User: The target is a homing endonuclease LAGLIDADG domain-containing protein from Clostridium.

Target sequence: MREEDKAYIAGIIDGEGSIMLERIHKNQHPSPVVSVTSTTPELLKYLKTTLGSGTITKKTNYNKEKHKDCYTFVICYDSAINLLKDTYPYLIIKTKKLRAKMIIEEYKALTPRNGRYSEELLERKYEFYEKFRKIK

Starting nanobody, numbered sequentially along the chain: QVQLVQSGGGLVQAGGSLRLSCAASVRTFSKYDMGWYRQAPGKQRELVADIDRFGIAAYADSGKGRFTISRDNAKNTVYLQMNRLKPEDTAVYYCHAFRVKNGGESAWGQGTQVTVSS

The two are predicted to dock like this:
């Protein structure tokens, strides 16, 4: 990915994006998620094409007084972490930058590949989630 | 590998001031986001203040309005000015450096004790 794309995508994340830890499946611990919601689908197609990963979903507005459909780009797990690493140097908004740093620095060390948690590790992971949630 | 050396802690009476310093052993200091964390006995390490490579600062509520983080890239040093200290500020304070290179690099200072007596 070109440096220009990294900087531009960081601007999109700062302006329109969310950096989250979410339960993607009901029986999983929360995992890294970056999302961008827009009524402009061409912005989200650029994200998917440039990143080579992620999904775009459409939310149809059924309210007859309203109108524009809304689209959400979502990227998760390792792909989200890689996106955060690429964009971090260009992020400006402090809350998003602090969230990105926590994920980049701590998430994998708290998330064993085999899914087996000691009591101590699980406590550290819950503390991590509590700290993350406080960054508004 | 970045080495962080801290100074400036100690014992002070409530209402007093301290200035913590943290010097980095790296030529690329201007590319690091820097921060101060603290840990009181029996508590988790918590963020106190962060200053990014652009000089933009953020503060935890506990020190907001009393603490000031600053950086001097020419001296490879980050500072924490702590004013109107309270007994609740008693903790070990840690300097932290972070940069995304080779998947993410971080380093911690050795820690310095700050003790605020009533």
């Amino acid at each position: 990915m070109r440096e220009e794309d990294k900087a531009y995508i960081a601007g999109i994340i700062d302006g329109e994006g969310s950096i989250m830890l979410e339960r993607i499946h009901k029986n999983q611990h929360p995992s890294p998620v970056v999302s961008v919601t827009s009524t402009t689908p061409e912005l989200l197609k650029y994200l998917k094409t440039t990143l080579g990963s992620g999904t775009i979903t459409k939310k149809t507005n059924y309210n007859k007084e309203k109108h524009k459909d809304c689209y959400t780009f979502v990227i998760c797990y390792d792909s989200a972490i890689n996106l955060l690493k690429d964009t971090y140097p260009y992020l400006i908004i402090k809350t998003k930058k602090l969230r990105a740093k926590m994920i980049i620095e701590e998430y994998k060390a708290l998330t064993p590949r085999n899914g087996r948690y000691s009591e101590e590790l699980l406590e550290r992971k819950y503390e991590f989630y509590e700290k993350f949630r406080k960054i508004k | 590998q970045v080495q962080l050396v801290q100074s400036g802690g100690g014992l002070v009476q409530a209402g007093g001031s301290l200035r913590l310093s943290c010097a980095a052993s790296v030529r690329t200091f201007s590319k690091y986001d820097m921060g101060w964390y603290r840990q009181a006995p029996g508590k988790q390490r918590e963020l106190v203040a962060d200053i990014d490579r652009f000089g933009i600062a953020a503060y935890a509520d506990s020190g907001k309005g009393r603490f000031t983080i600053s950086r001097d890239n020419a001296k490879n040093t980050v500072y924490l000015q702590m004013n109107r200290l309270k007994p609740e500020d008693t903790a070990v304070y840690y300097c932290h450096a972070f940069r995304v290179k080779n998947g993410g690099e971080s380093a911690w200072g050795q820690g310095t004790q700050v003790t605020v007596s009533s």

Model: All structures and binding changes here are computational predictions, with no measurement to confirm them.

User: What happens with F54W and I56L, both in the nanobody's CDR2?

Model: Computed binding goes down. F54 rests against the target's I92, whereas the larger W54 only grazes P89, L91, I92 and K97. Position 56 trades packing on the target's K94 for a backbone hydrogen bond to it. Looser packing may be the cost, but the two changes cannot be judged separately here.

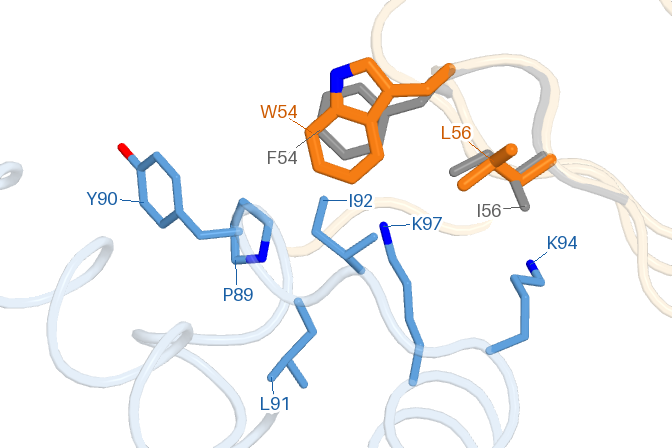
F54W and I56L near target residues P89, I92, K94 and K97, with old side chains gray, new ones orange and the target's residues blue. Only one of the repeated predictions is pictured each time, with dashes for its possible hydrogen bonds; the discussion ignores those that don't recur across predictions.

User: And F98M with S106R, in CDR3?

Model: The modelled interface deteriorates sharply. In the parent, F98 lies against the target's Y88, K101, I104 and E105, and S106 hydrogen-bonds to E105. The mutant has no reliable placement, so its contacts are unknown. Flexible methionine may be a poor substitute for a flat ring, or arginine may be too long for serine's spot.

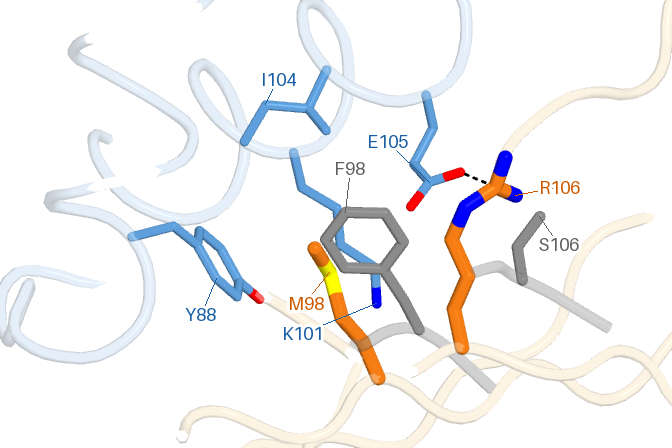
F98M and S106R with target residues Y88, K101, I104 and E105.

User: What does R53W do in CDR2?

Model: It lowers computed binding. Both arginine and tryptophan hydrogen-bond to the backbone of the target's P89, so the contacts leave the drop unexplained. The rigid ring adds bulk without finding a new partner.

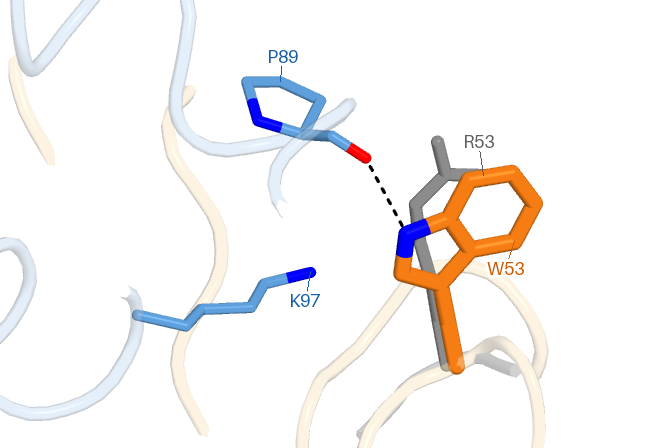
R53W beside target residues P89 and K97.

User: How about D52Y in CDR2 together with G103P in CDR3?

Model: Computed binding falls steeply. The parent's D52 forms a salt bridge with the target's K94, which neutral tyrosine cannot do. G103 only brushes the target's K85 and I104, but proline would restrict the loop's backbone. Either could matter, and the prediction settles on no dependable binding arrangement.

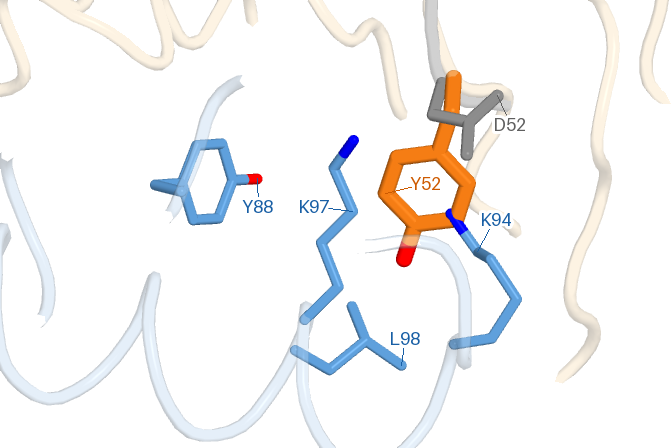
D52Y, with the mutant overlaid on the parent's pose, near target residues Y88, K94, K97 and L98.

User: Suppose D33E in CDR1 is paired with D52V.

Model: The modelled interface deteriorates badly. D33 packs against and hydrogen-bonds to the target's Y88, and forms a salt bridge with K97. Glutamate keeps the charge but holds it farther out, while valine removes the charge that D52 offers the target's K94. Disturbing both lysine pairings is a plausible cause, though the mutant's placement is too uncertain to show it.

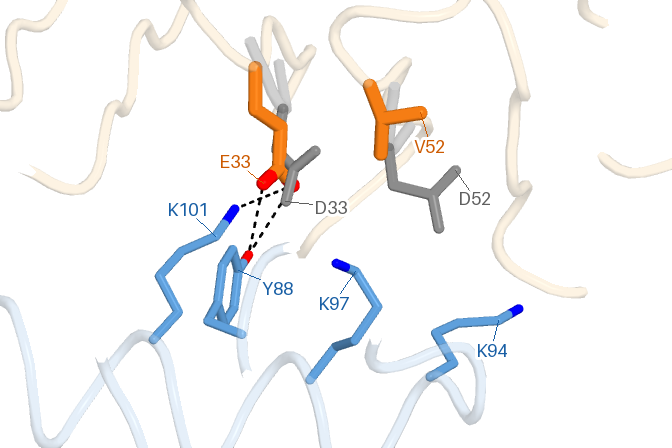
D33E and D52V among target residues Y88, K94, K97 and K101.

User: What about two asparagines in CDR3, G103N and S106N?

Model: Computed binding goes down a long way. Asparagine could in principle replace the hydrogen bond from S106 to the target's E105, but its reach and geometry differ. The loop also loses a flexible glycine at 103. With no trustworthy model of this complex, neither change can be singled out.

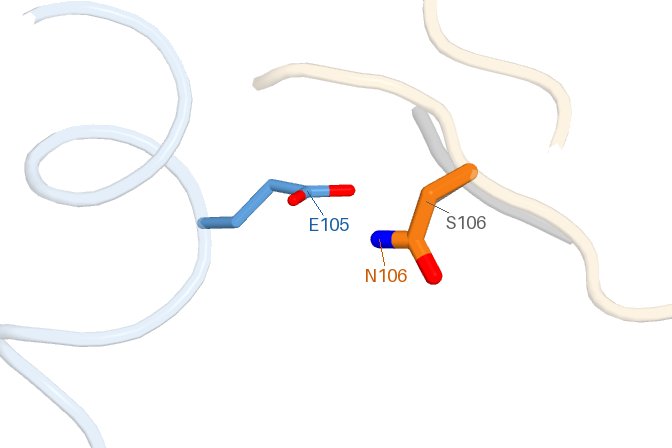
S106N next to the target's E105.

User: And R53W combined with A58Q, also in CDR2?

Model: Computed binding goes down. W53 keeps the hydrogen bond to the target's P89 backbone, and Q58 lies against K94 as alanine does. Elsewhere, the binder's H96 gains a hydrogen bond to the target's K101, while D50 loses its salt bridge to K101 and its packing on L98. That may be a poor trade, but R53W is already unfavorable alone, so the effect of A58Q is unclear.

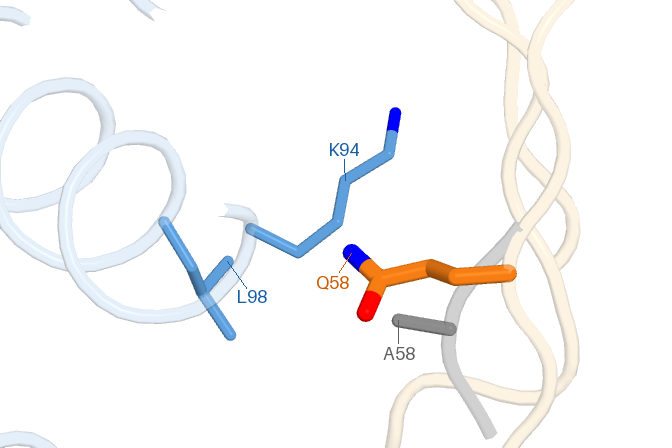
A58Q with target residues K94 and L98.

User: How does D33E fare with H96Y in CDR3?

Model: The modelled interface deteriorates severely. The parent's H96 hydrogen-bonds to the target's E105, and tyrosine would put its donor farther from the backbone. Glutamate likewise lengthens the side chain that meets the target's Y88 and K97. Both may overshoot, although no convincing pose emerges, and D33E again comes with a second change.

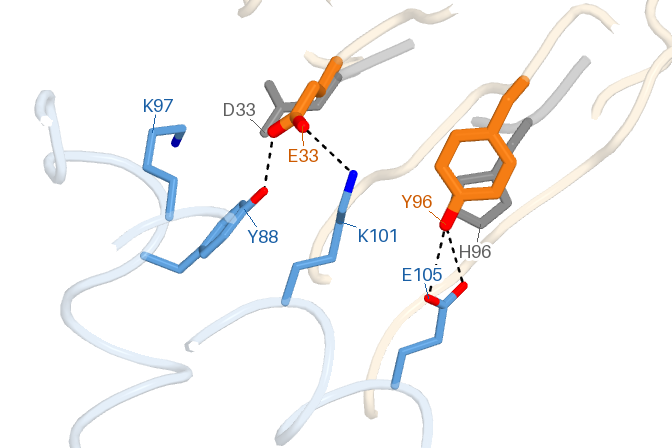
D33E and H96Y with target residues Y88, K97, K101 and E105.

User: What does F54P do by itself?

Model: Computed binding stays about the same. The phenylalanine's packing on the target's I92 disappears, and proline makes no lasting contact. Either that packing contributes little in this parent, or proline compensates by stiffening the loop. The parent is kept.

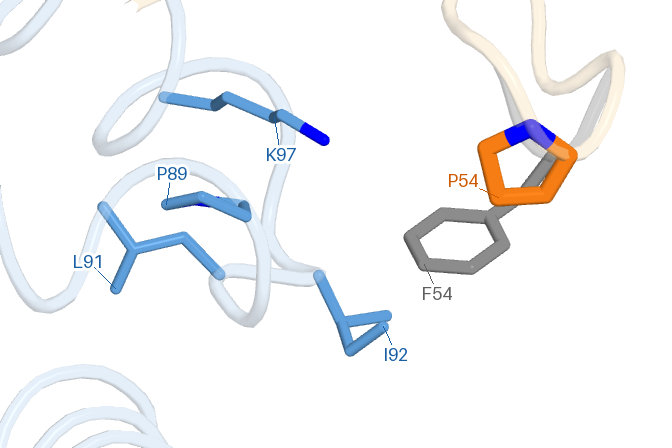
F54P near target residues P89, L91, I92 and K97.

User: And R53S?

Model: Computed binding goes up, and this mutant becomes the parent. Serine gives up arginine's hydrogen bond to the target's P89 backbone and has no consistent contact of its own. However, the binder's D52 now forms salt bridges with both K94 and K97. Since tryptophan at 53 is unfavorable and serine favorable, a small side chain may let the loop settle better against the target.

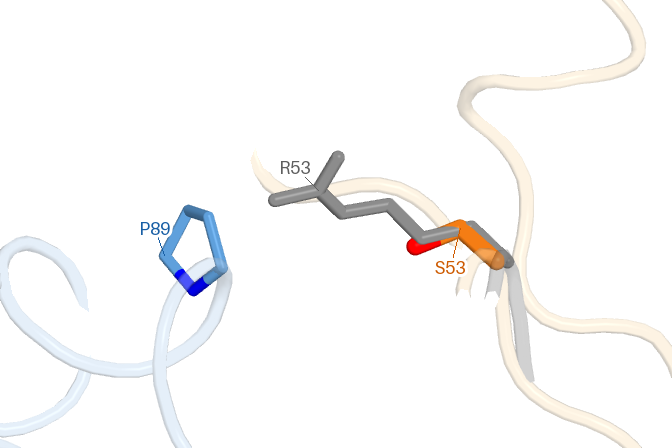
R53S beside the target's P89.

User: With S53 in place, what does D52Y do alone?

Model: There is a large drop in computed binding. Salt bridges to the target's K94 and K97 give way to simple packing on K97. The damage spreads: the binder's D50 loses its bridge to K94, D33 its packing on Y88, and Q44 its packing on E127. A new backbone hydrogen bond from the binder's Y59 to K94 does not compensate. This suggests that a compact acid at 52 helps seat the whole interface.

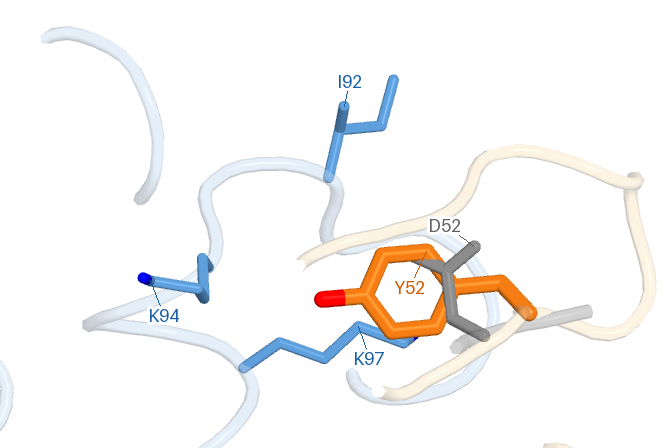
D52Y with target residues I92, K94 and K97.

User: What about F98R?

Model: The modelled interface deteriorates greatly. The parent's ring sits among the target's Y88, K101, I104 and E105. Arginine might pair with E105, but it would bring a positive charge near K101 and remove the aromatic surface. That explanation is an inference, since the mutant cannot be placed with confidence.

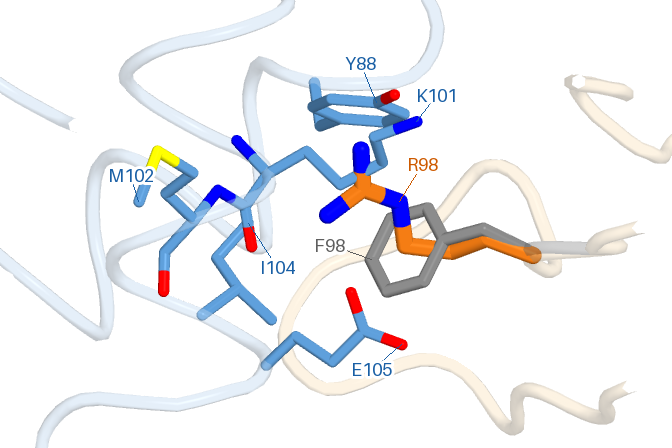
F98R, with the mutant overlaid on the parent's pose, among target residues Y88, K101, I104 and E105.

User: And F98L?

Model: Computed binding plunges, again without a reliable pose. Leucine is hydrophobic, but shorter and branched. Taken with arginine and, less directly, methionine, this suggests that the target's patch around Y88 and I104 needs the size and flat shape of a ring.

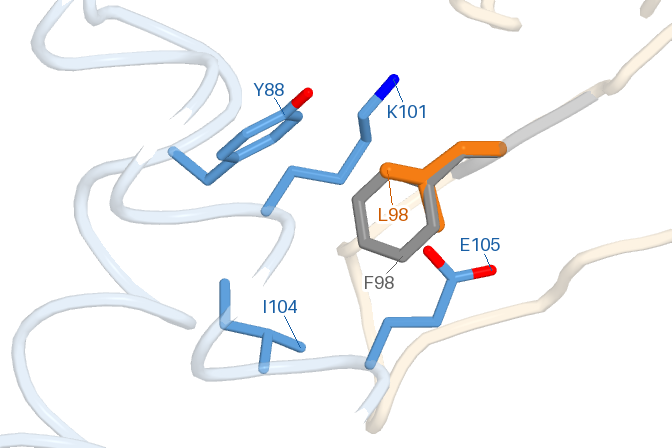
F98L, with the mutant overlaid on the parent's pose, among target residues Y88, K101, I104 and E105.

User: What happens with F54W alone on this parent?

Model: The modelled interface improves, and W54 is carried forward with S53. In this parent, F54 only skims the target's P89, L91, I92 and K97. Tryptophan packs against I92 and hydrogen-bonds to the P89 backbone, which its ring NH allows and phenylalanine's ring does not. The earlier mutant with W54 also had L56 and R53, so either the leucine or competition with arginine for P89 may have masked the benefit.

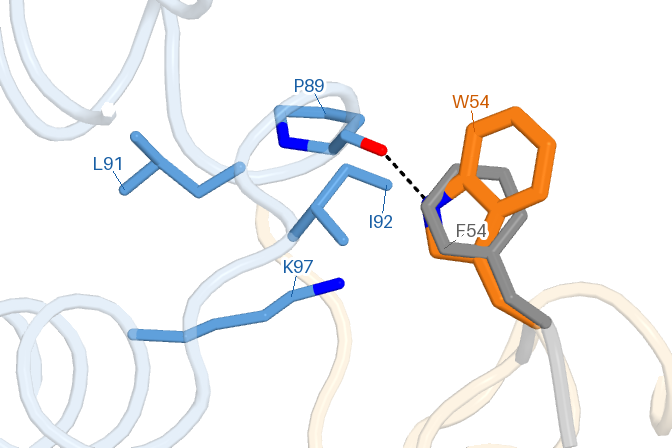
F54W with target residues P89, L91, I92 and K97.

User: How about I56L with G103L?

Model: Computed binding goes down sharply. L56 still lies against the target's K94, but the backbone hydrogen bond that I56 makes to it in this parent is gone. So is the one from G103's backbone to the target's K85, and L103 finds no stable contact. Both leucines may shift their loops, and their shares of the loss cannot be separated.

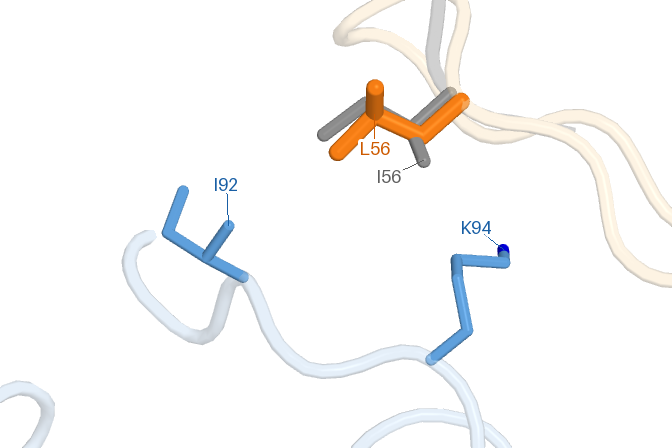
I56L near target residues I92 and K94.

User: And A57T in CDR2 with G104I in CDR3?

Model: Computed binding rises, and both changes are kept. T57, like alanine, hardly reaches the target's K94. The binder's G104 has no steady partner, whereas its new I104 packs against the target's K85 and the target's own I104, which the binder's V100 now touches too. This hydrophobic cluster is the likelier source of the gain, though neither change is tested alone. The backbone hydrogen bonds from I56 and G103 are lost here as well, so their loss alone need not lower computed binding.

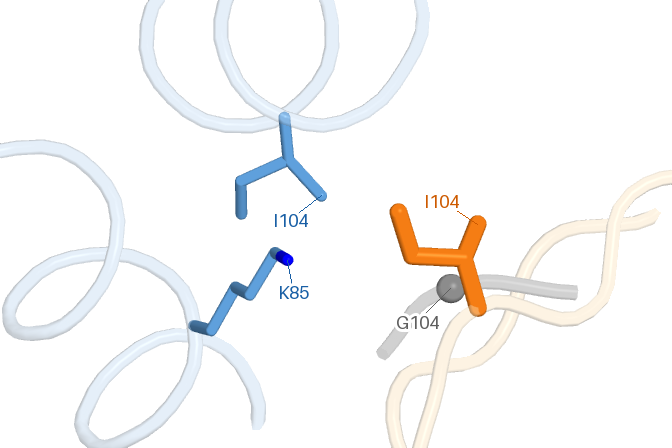
G104I with the target's K85 and I104.

User: Which design is best overall, and what does this target want from a binder?

Model: The best carries R53S, F54W, A57T and G104I. Its computed binding is far above that of the starting nanobody, and its interface is predicted with confidence.

Final sequence: QVQLVQSGGGLVQAGGSLRLSCAASVRTFSKYDMGWYRQAPGKQRELVADIDSWGITAYADSGKGRFTISRDNAKNTVYLQMNRLKPEDTAVYYCHAFRVKNGIESAWGQGTQVTVSS

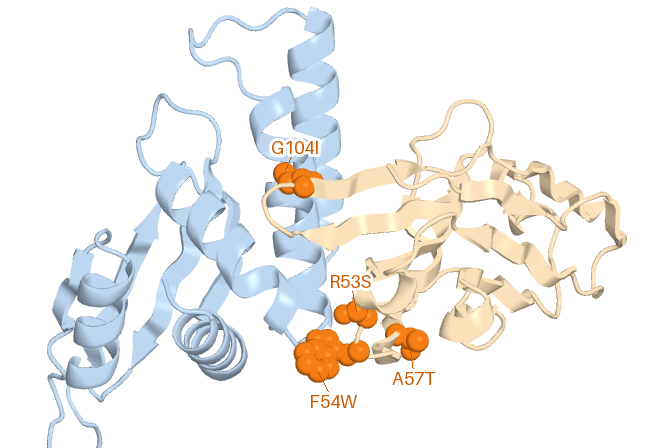
The final complex, with the target pale blue, the binder pale orange and side chains that differ from the start shown as orange spheres.

The predictions favor short acidic side chains facing the target's lysines: binder D33 with K97, D50 with K94 and K101, and D52 with K94 and K97. The evidence is most direct for D52. They also favor an aromatic ring at binder position 98, against the target's Y88, K101, I104 and E105, with H96 and S106 hydrogen-bonding to E105. The framework adds support, with Y37 on the target's K101, Q44 on E127 and L47 on L98.

Around that core, the predictions favor a small serine at 53, a tryptophan at 54 that reaches the target's P89 and I92, and probably a hydrophobic side chain at 104 that joins V100 against the target's K85 and I104.

They argue against tyrosine at 52, tryptophan at 53, and leucine or arginine at 98. D33E, I56L, H96Y and replacements of G103 or S106 also call for caution, although these appear only in unfavorable pairs and their individual effects remain unknown.